Client: The target is a type II toxin-antitoxin system HicB family antitoxin from Spirosomataceae.

Target sequence: MDNRTYRVVISKDSEGGYIADIPTLKHCVSYGETIEEAMQNIKEALEGVLIVREEEGLSIPDDSNVLEYSISVPSTLLMHSANSLTTA

Starting minibinder: SSEEELEIFARLLFIRHFYIFSDVPDKFSREFAKFYRKNGGDIEKAGELFLEYIEENPDELSPEQLEEAEDAVEDAIELYREAKREAEEEEQ

Backbone model:
């Protein structure tokens, strides 16, 4: 039995709390005051988005074949880019 | 329950009328989600606050996007109010 799998991106909101979104599904987003709340709330949002997309005959992609990786760079590299913009 | 069903219905209305059919930037759906959760899941209140938000930030939407978003939110709120009124009359 196949499952649909989605990446969830959680970011800290500037006004406090956390935003959770699913990049593969436009506007599939939620908010929580804690990460746990944001994760619970994004599940509700996802279920609603899937119901509506299915009823409207829209595509329902997922992330079953997506791999994710993070790369870090030194802050000093970014300083050179900012200086180039300001000195031009 | 009829209260649970009404809340699910309201959520689906908003998704259908606003998020699927409007072409607004993602930041607006994030703001709506904040209004919704910070107001206890009251979709009607969240919609009203969201309308105020988009009206106060007109430079971020084209005139056509603004009209479409306002129409979508107003339609969803009206349908929700109608369903809620019907549910309340049946309980009396």
């Amino acid at each position: 039995m196949d499952n649909r799998t989605y990446r969830v991106v959680i970011s800290k909101d500037s006004e406090g709390g956390y935003i959770a979104d699913i990049p593969t599904l436009k506007h599939c987003v939620s908010y929580g005051e804690t990460i746990e709340e944001a994760m619970q709330n994004i599940k509700e949002a996802l279920e609603g988005v899937l119901i509506v997309r299915e009823e409207e005959g829209l595509s329902i992609p997922d992330d079953s074949n997506v791999l994710e990786y993070s790369i870090s760079v030194p802050s000093t590299l970014l300083m050179h880019s900012a200086n180039s913009l300001t000195t031009a | 329950s009829s209260e649970e069903e009404l809340e699910i219905f309201a959520r689906l209305l908003f998704i259908r009328h606003f998020y699927i059919f409007s072409d607004v930037p993602d930041k607006f759906s994030r703001e709506f989600a904040k209004f919704y959760r910070k107001n206890g899941g009251d979709i009607e209140k969240a919609g009203e606050l969201f309308l105020e938000y988009i009206e106060e930030n007109p430079d971020e939407l084209s005139p056509e996007q603004l009209e479409e978003a306002e129409d979508a939110v107003e339609d969803a709120i009206e349908l929700y109010r109608e369903a809620k009124r019907e549910a309340e009359e049946e309980e009396q």

Consultant: The structures and binding effects discussed here are all computed predictions, not laboratory findings.

Client: Would a binder mutant with I20Y and R30F be preferred over the starting design?

Consultant: No, the starting design is predicted to bind better. In the binder's second helix, F30 still lies against target I19 and V29 but cannot form arginine's salt bridge to target D21. Position 20, in the first helix, only grazes the target with either side chain. Either change could be responsible.

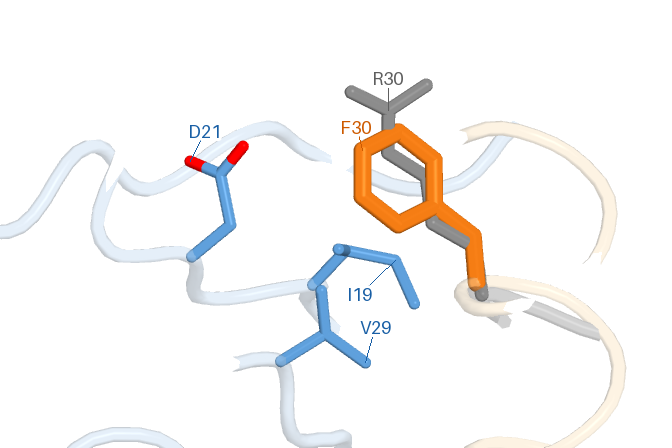
Binder R30F beside target I19, D21 and V29, with the old side chain gray, the new one orange and target residues blue. Dashes in these pictures mark polar contacts in a single prediction; the text follows the consensus of the predictions, so the two can differ.

Client: Should F21N with R30K go into the affinity-maturation round?

Consultant: Optional; predicted binding seems unaffected, so the starting design stays. Binder position 21 has no steady contact before or after. K30 keeps target I19 and V29 without the bridge to D21, which suggests that bridge is dispensable.

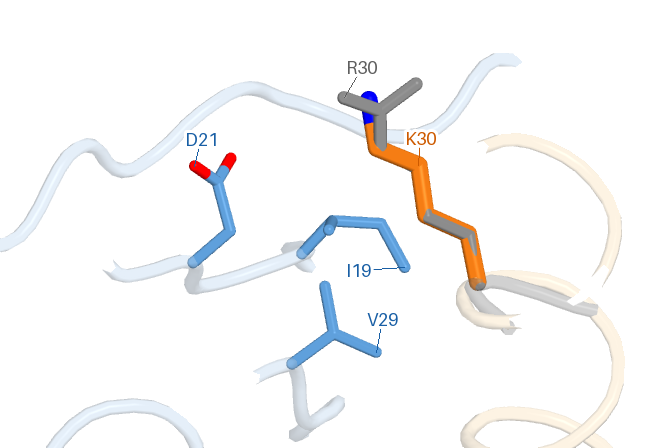
Binder R30K beside target I19, D21 and V29.

Client: Are A33K and K38Y likely to make the binder stickier?

Consultant: No, it is predicted to be far less sticky. Binder A33 originally sits against target V29 and S30, and binder K38 against target Y31. Lysine may be too long for alanine's place on this strand, but the mutant cannot be placed reliably, so its contacts are unknown.

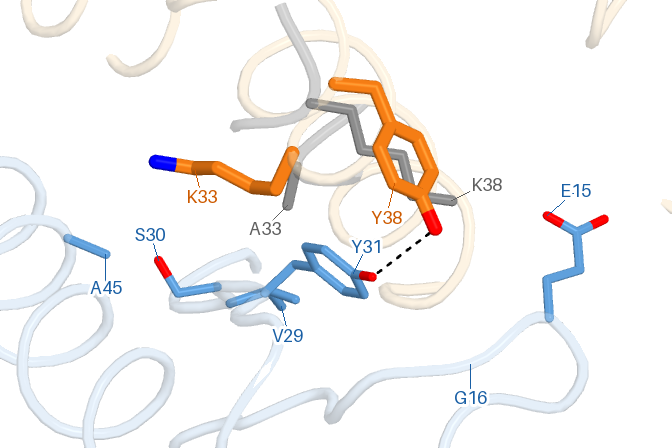
Binder A33K and K38Y near target V29, S30 and Y31.

Client: Compared with the best design so far, do D26E and K34L improve binding?

Consultant: No, predicted binding declines sharply, and no dependable bound arrangement emerges. Binder D26 only brushes target K26 and H27, whereas binder K34 lies along target I19 and Y31 and forms salt bridges with D13 and E15. Leucine cannot pair with those acids, which may be the larger loss.

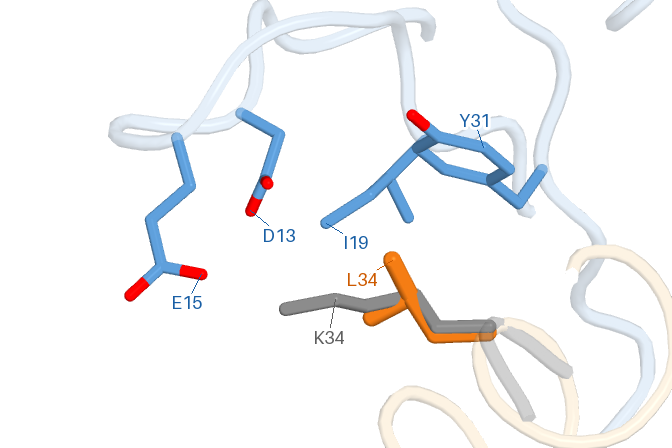
Binder K34L beside target D13, E15, I19 and Y31.

Client: Evaluate R16I with S29A: better binder, worse binder, or equivalent?

Consultant: A worse binder, as modelled. Binder R16 rests on target V52 and pairs with E55 and E56, and isoleucine keeps none of this. A29 lacks the hydroxyl of serine and loses the hydrogen bond to target H27. The binder also shifts, drawing its L12 away from target G48 and I51.

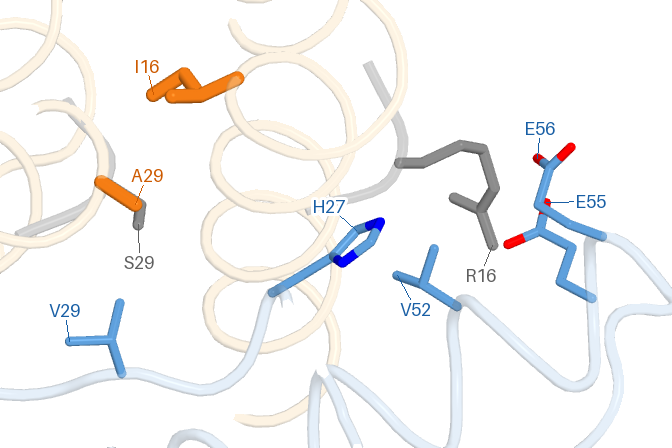
Binder S29A and R16I with target H27, V29, V52, E55 and E56.

Client: How does predicted affinity respond to L12F and K34R?

Consultant: Predicted affinity falls. Binder L12 fits against G48 and I51 on the target's helix, while the bulkier F12 finds no lasting contact. Binder R34 retains target D13 and Y31 but loses E15 and I19, so positive charge alone may not replace lysine.

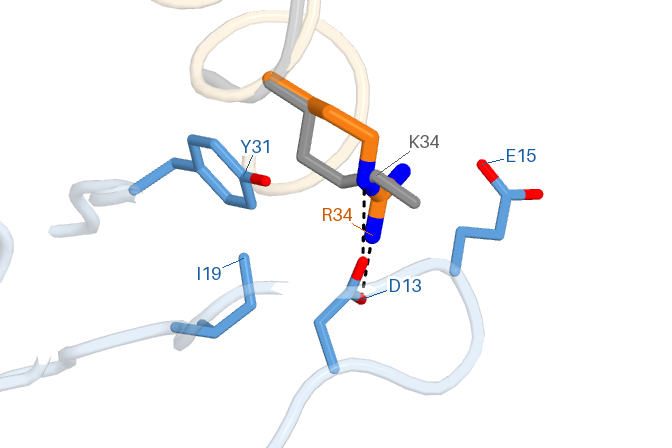
Binder K34R beside target D13, E15, I19 and Y31.

Client: Would the I15R, A33T mutant be preferred for engaging the target?

Consultant: No; neither design is predicted to bind better. Binder position 15 keeps target G48 and trades V49 and V52 for A45, perhaps using arginine's hydrocarbon stem. The fairly small T33 preserves alanine's contacts with target V29 and S30. The starting design stays.

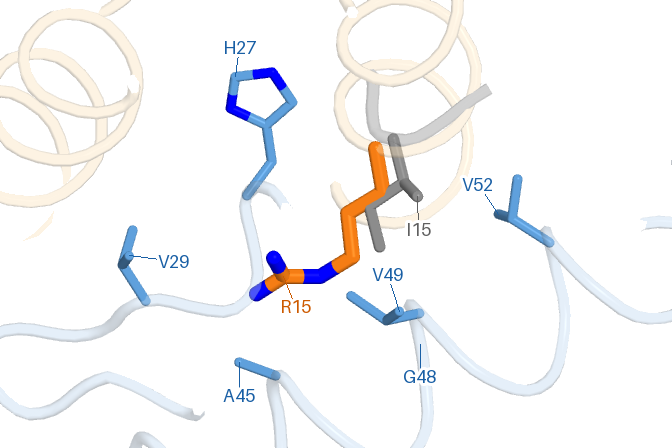
Binder I15R near target A45, G48, V49 and V52.

Client: Should A10G and R37N go into the maturation round?

Consultant: Yes; they seem to boost predicted binding, and both are carried forward. Binder N37 gives up arginine's salt bridge to target E44, stays against Y31 and N41, and adds a hydrogen bond to the Y31 backbone. A short amide plausibly suits that strand. Binder position 10 has no steady contact either way, though its contribution cannot be separated.

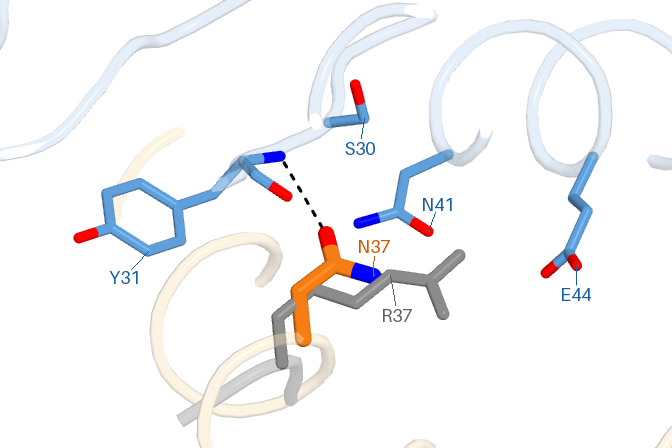
Binder R37N beside target S30, Y31, N41 and E44.

Client: Are R16F and S29Q likely to make this new design stickier?

Consultant: No, predicted binding is unchanged, and neither is kept. Binder F16 loses the bridges to target E55 and E56, and Q29 loses the hydrogen bond to target H27. The binder repositions, however, bringing its L6 onto target E44 and E47 and its E7 onto target I51, which may compensate.

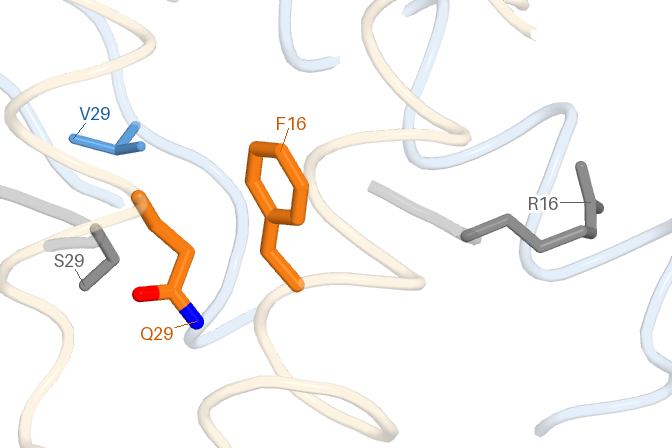
Binder R16F and S29Q near target V29, with the old binder laid onto the new pose.

Client: Does the R16K, K34N mutant improve on the best design so far?

Consultant: No, computed binding declines greatly. Binder K16 is still positive but no longer holds target V52, E55 or E56, and the neutral N34 merely skims target D13 and Y31. Binder D23 also loses its bridge to target K26. Losing charge pairs across the interface probably explains the drop.

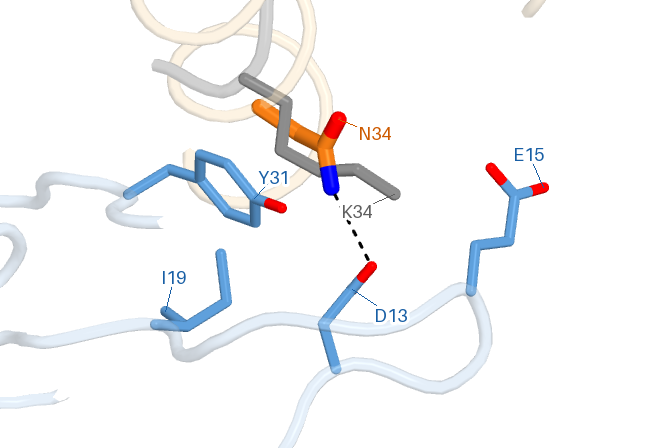
Binder K34N beside target D13, E15, I19 and Y31.

Client: Is the R11Y, F21Y mutant better, worse, or equivalent?

Consultant: Equivalent in the predictions, so it is not adopted. Binder Y11 exchanges a salt bridge with target E44 for contact with A45, while Y21 loses the contact with target E56 that F21 makes in the best design so far. Neither lost interaction appears essential.

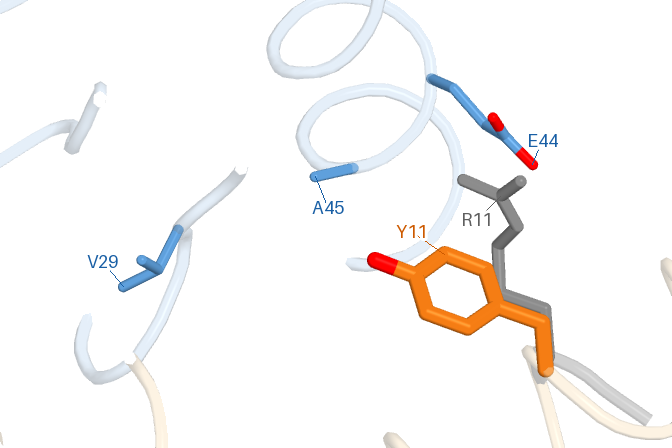
Binder R11Y near target V29, E44 and A45.

Client: Describe the effect of L12A and A33K on predicted affinity.

Consultant: Predicted affinity falls steeply. Binder L12 covers target G48, I51 and V52, but alanine scarcely reaches V52. Binder K33 gains a hydrogen bond to the backbone of target V29 yet loses S30, and the bridge from binder D23 to target K26 disappears. Both reduced hydrophobic contact and crowding at the strand may contribute.

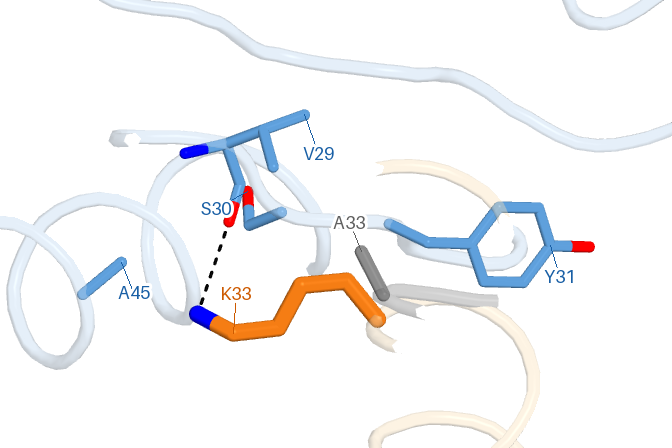
Binder A33K beside target V29, S30, Y31 and A45.

Client: Would D26T with R30F be preferred?

Consultant: No, the best design so far is expected to bind better. Binder position 26 still just grazes target H27. F30 adds target D21 and V29 to arginine's contact with I19, while binder R11 loses packing against target E44. An uncharged ring may be a poor neighbor for the target's acidic D21.

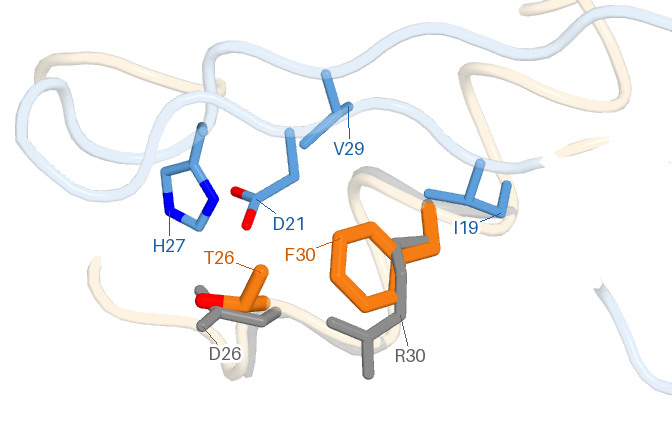
Binder R30F and D26T with target I19, D21, H27 and V29.

Client: Do R30P and A33Q belong in the maturation round?

Consultant: No; they seem to undermine predicted binding severely. Binder P30 touches target I19 and V29, and Q33 keeps target V29 and S30, so local contacts explain little, though binder D23 loses its bridge again. Proline may distort the second helix, and glutamine may be too large.

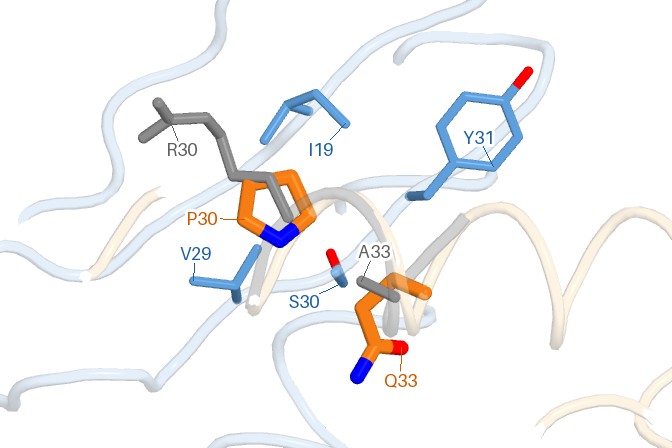
Binder A33Q and R30P with target I19, V29, S30 and Y31.

Client: Are R30M and K38E likely to add stickiness?

Consultant: No, the modelled mutant is less sticky. Binder M30 keeps target I19, but E38 loses lysine's contact with target Y31, and binder N37 trades target N41 for a hydrogen bond to target E37. Both changes remove positive charge, which probably suits this acidic surface poorly.

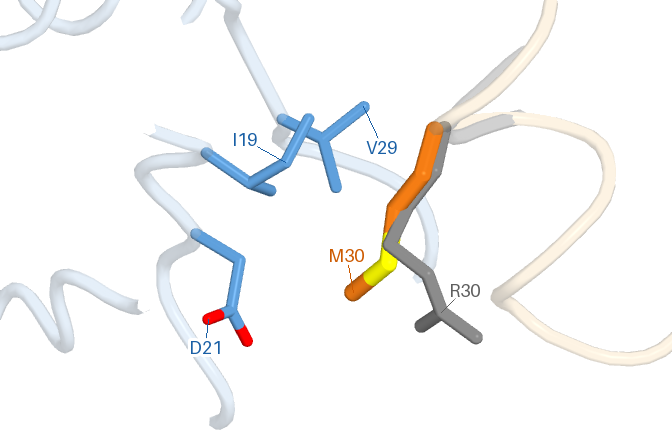
Binder R30M beside target I19, D21 and V29.

Client: Against the best design so far, do Y19F and R30K improve binding?

Consultant: Yes, predicted binding improves, and both are carried forward. Binder F19 stays on target H27 without tyrosine's hydroxyl, and K30 reaches target V29 as well as I19. The backbone of binder S22 gains a hydrogen bond to target K26. The earlier mutant containing R30K made no difference, but its background differed, so neither change earns sole credit.

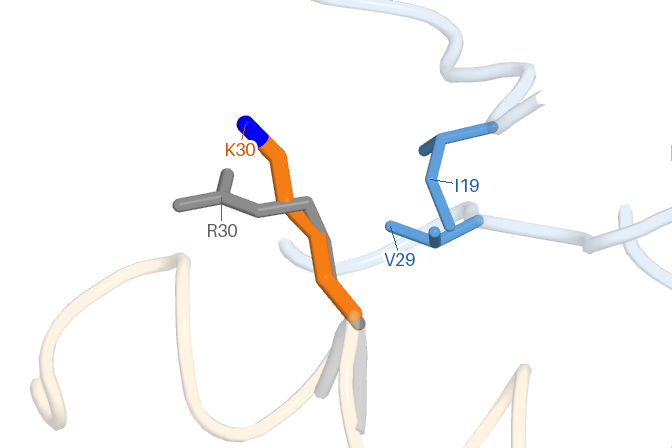
Binder R30K beside target I19 and V29.

Client: Evaluate V24M with D26E: better, worse, or equivalent?

Consultant: Worse, by prediction. Binder positions 24, in the loop, and 26 still only brush target H27, with E26 also skimming target V29. New contacts appear elsewhere, including binder I20 on target V52, so the contacts do not explain the decline.

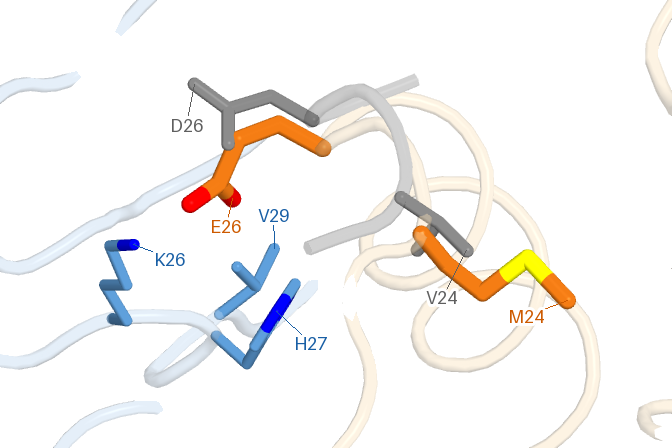
Binder D26E and V24M near target K26, H27 and V29.

Client: Which design is best overall?

Consultant: The one carrying A10G, Y19F, R30K and R37N. It is predicted to bind far better than the start, with a confidently modelled interface.

Its sequence: SSEEELEIFGRLLFIRHFFIFSDVPDKFSKEFAKFYNKNGGDIEKAGELFLEYIEENPDELSPEQLEEAEDAVEDAIELYREAKREAEEEEQ

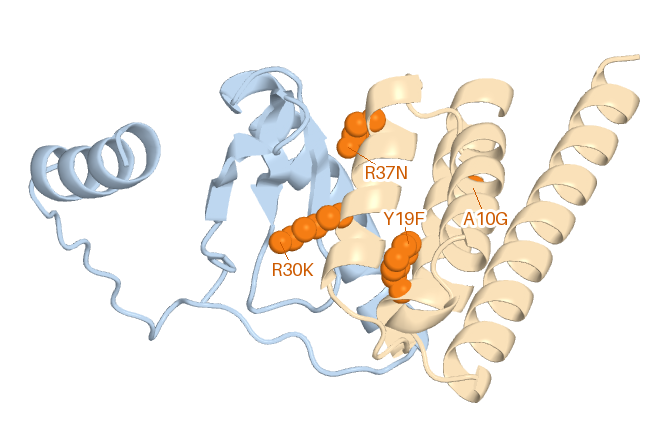
The final complex, with the target pale blue, the binder pale orange and side chains that differ from the start as orange spheres.

Client: What does this target want from a binder?

Consultant: On the binder's first helix, the predictions favor aliphatic L12 and I15 against the target helix around G48 and V52, although position 15 appears to tolerate arginine. They also favor R16 pairing with target E55 and E56, and an aromatic F19 on target H27. In the binder's loop, the S22 backbone and acidic D23 hold target K26.

On the second helix, they favor S29 hydrogen bonding to target H27, lysine at 30 over target I19 and V29, and a small residue at 33. Binder K34 pairs with target D13 and E15, while binder N37 and K38 meet target Y31.

Since changes come in pairs, individual blame is tentative. Still, the predictions argue against shrinking or enlarging binder L12, replacing K34, or placing long side chains at 33, uncharged residues at 30 or an acid at 38.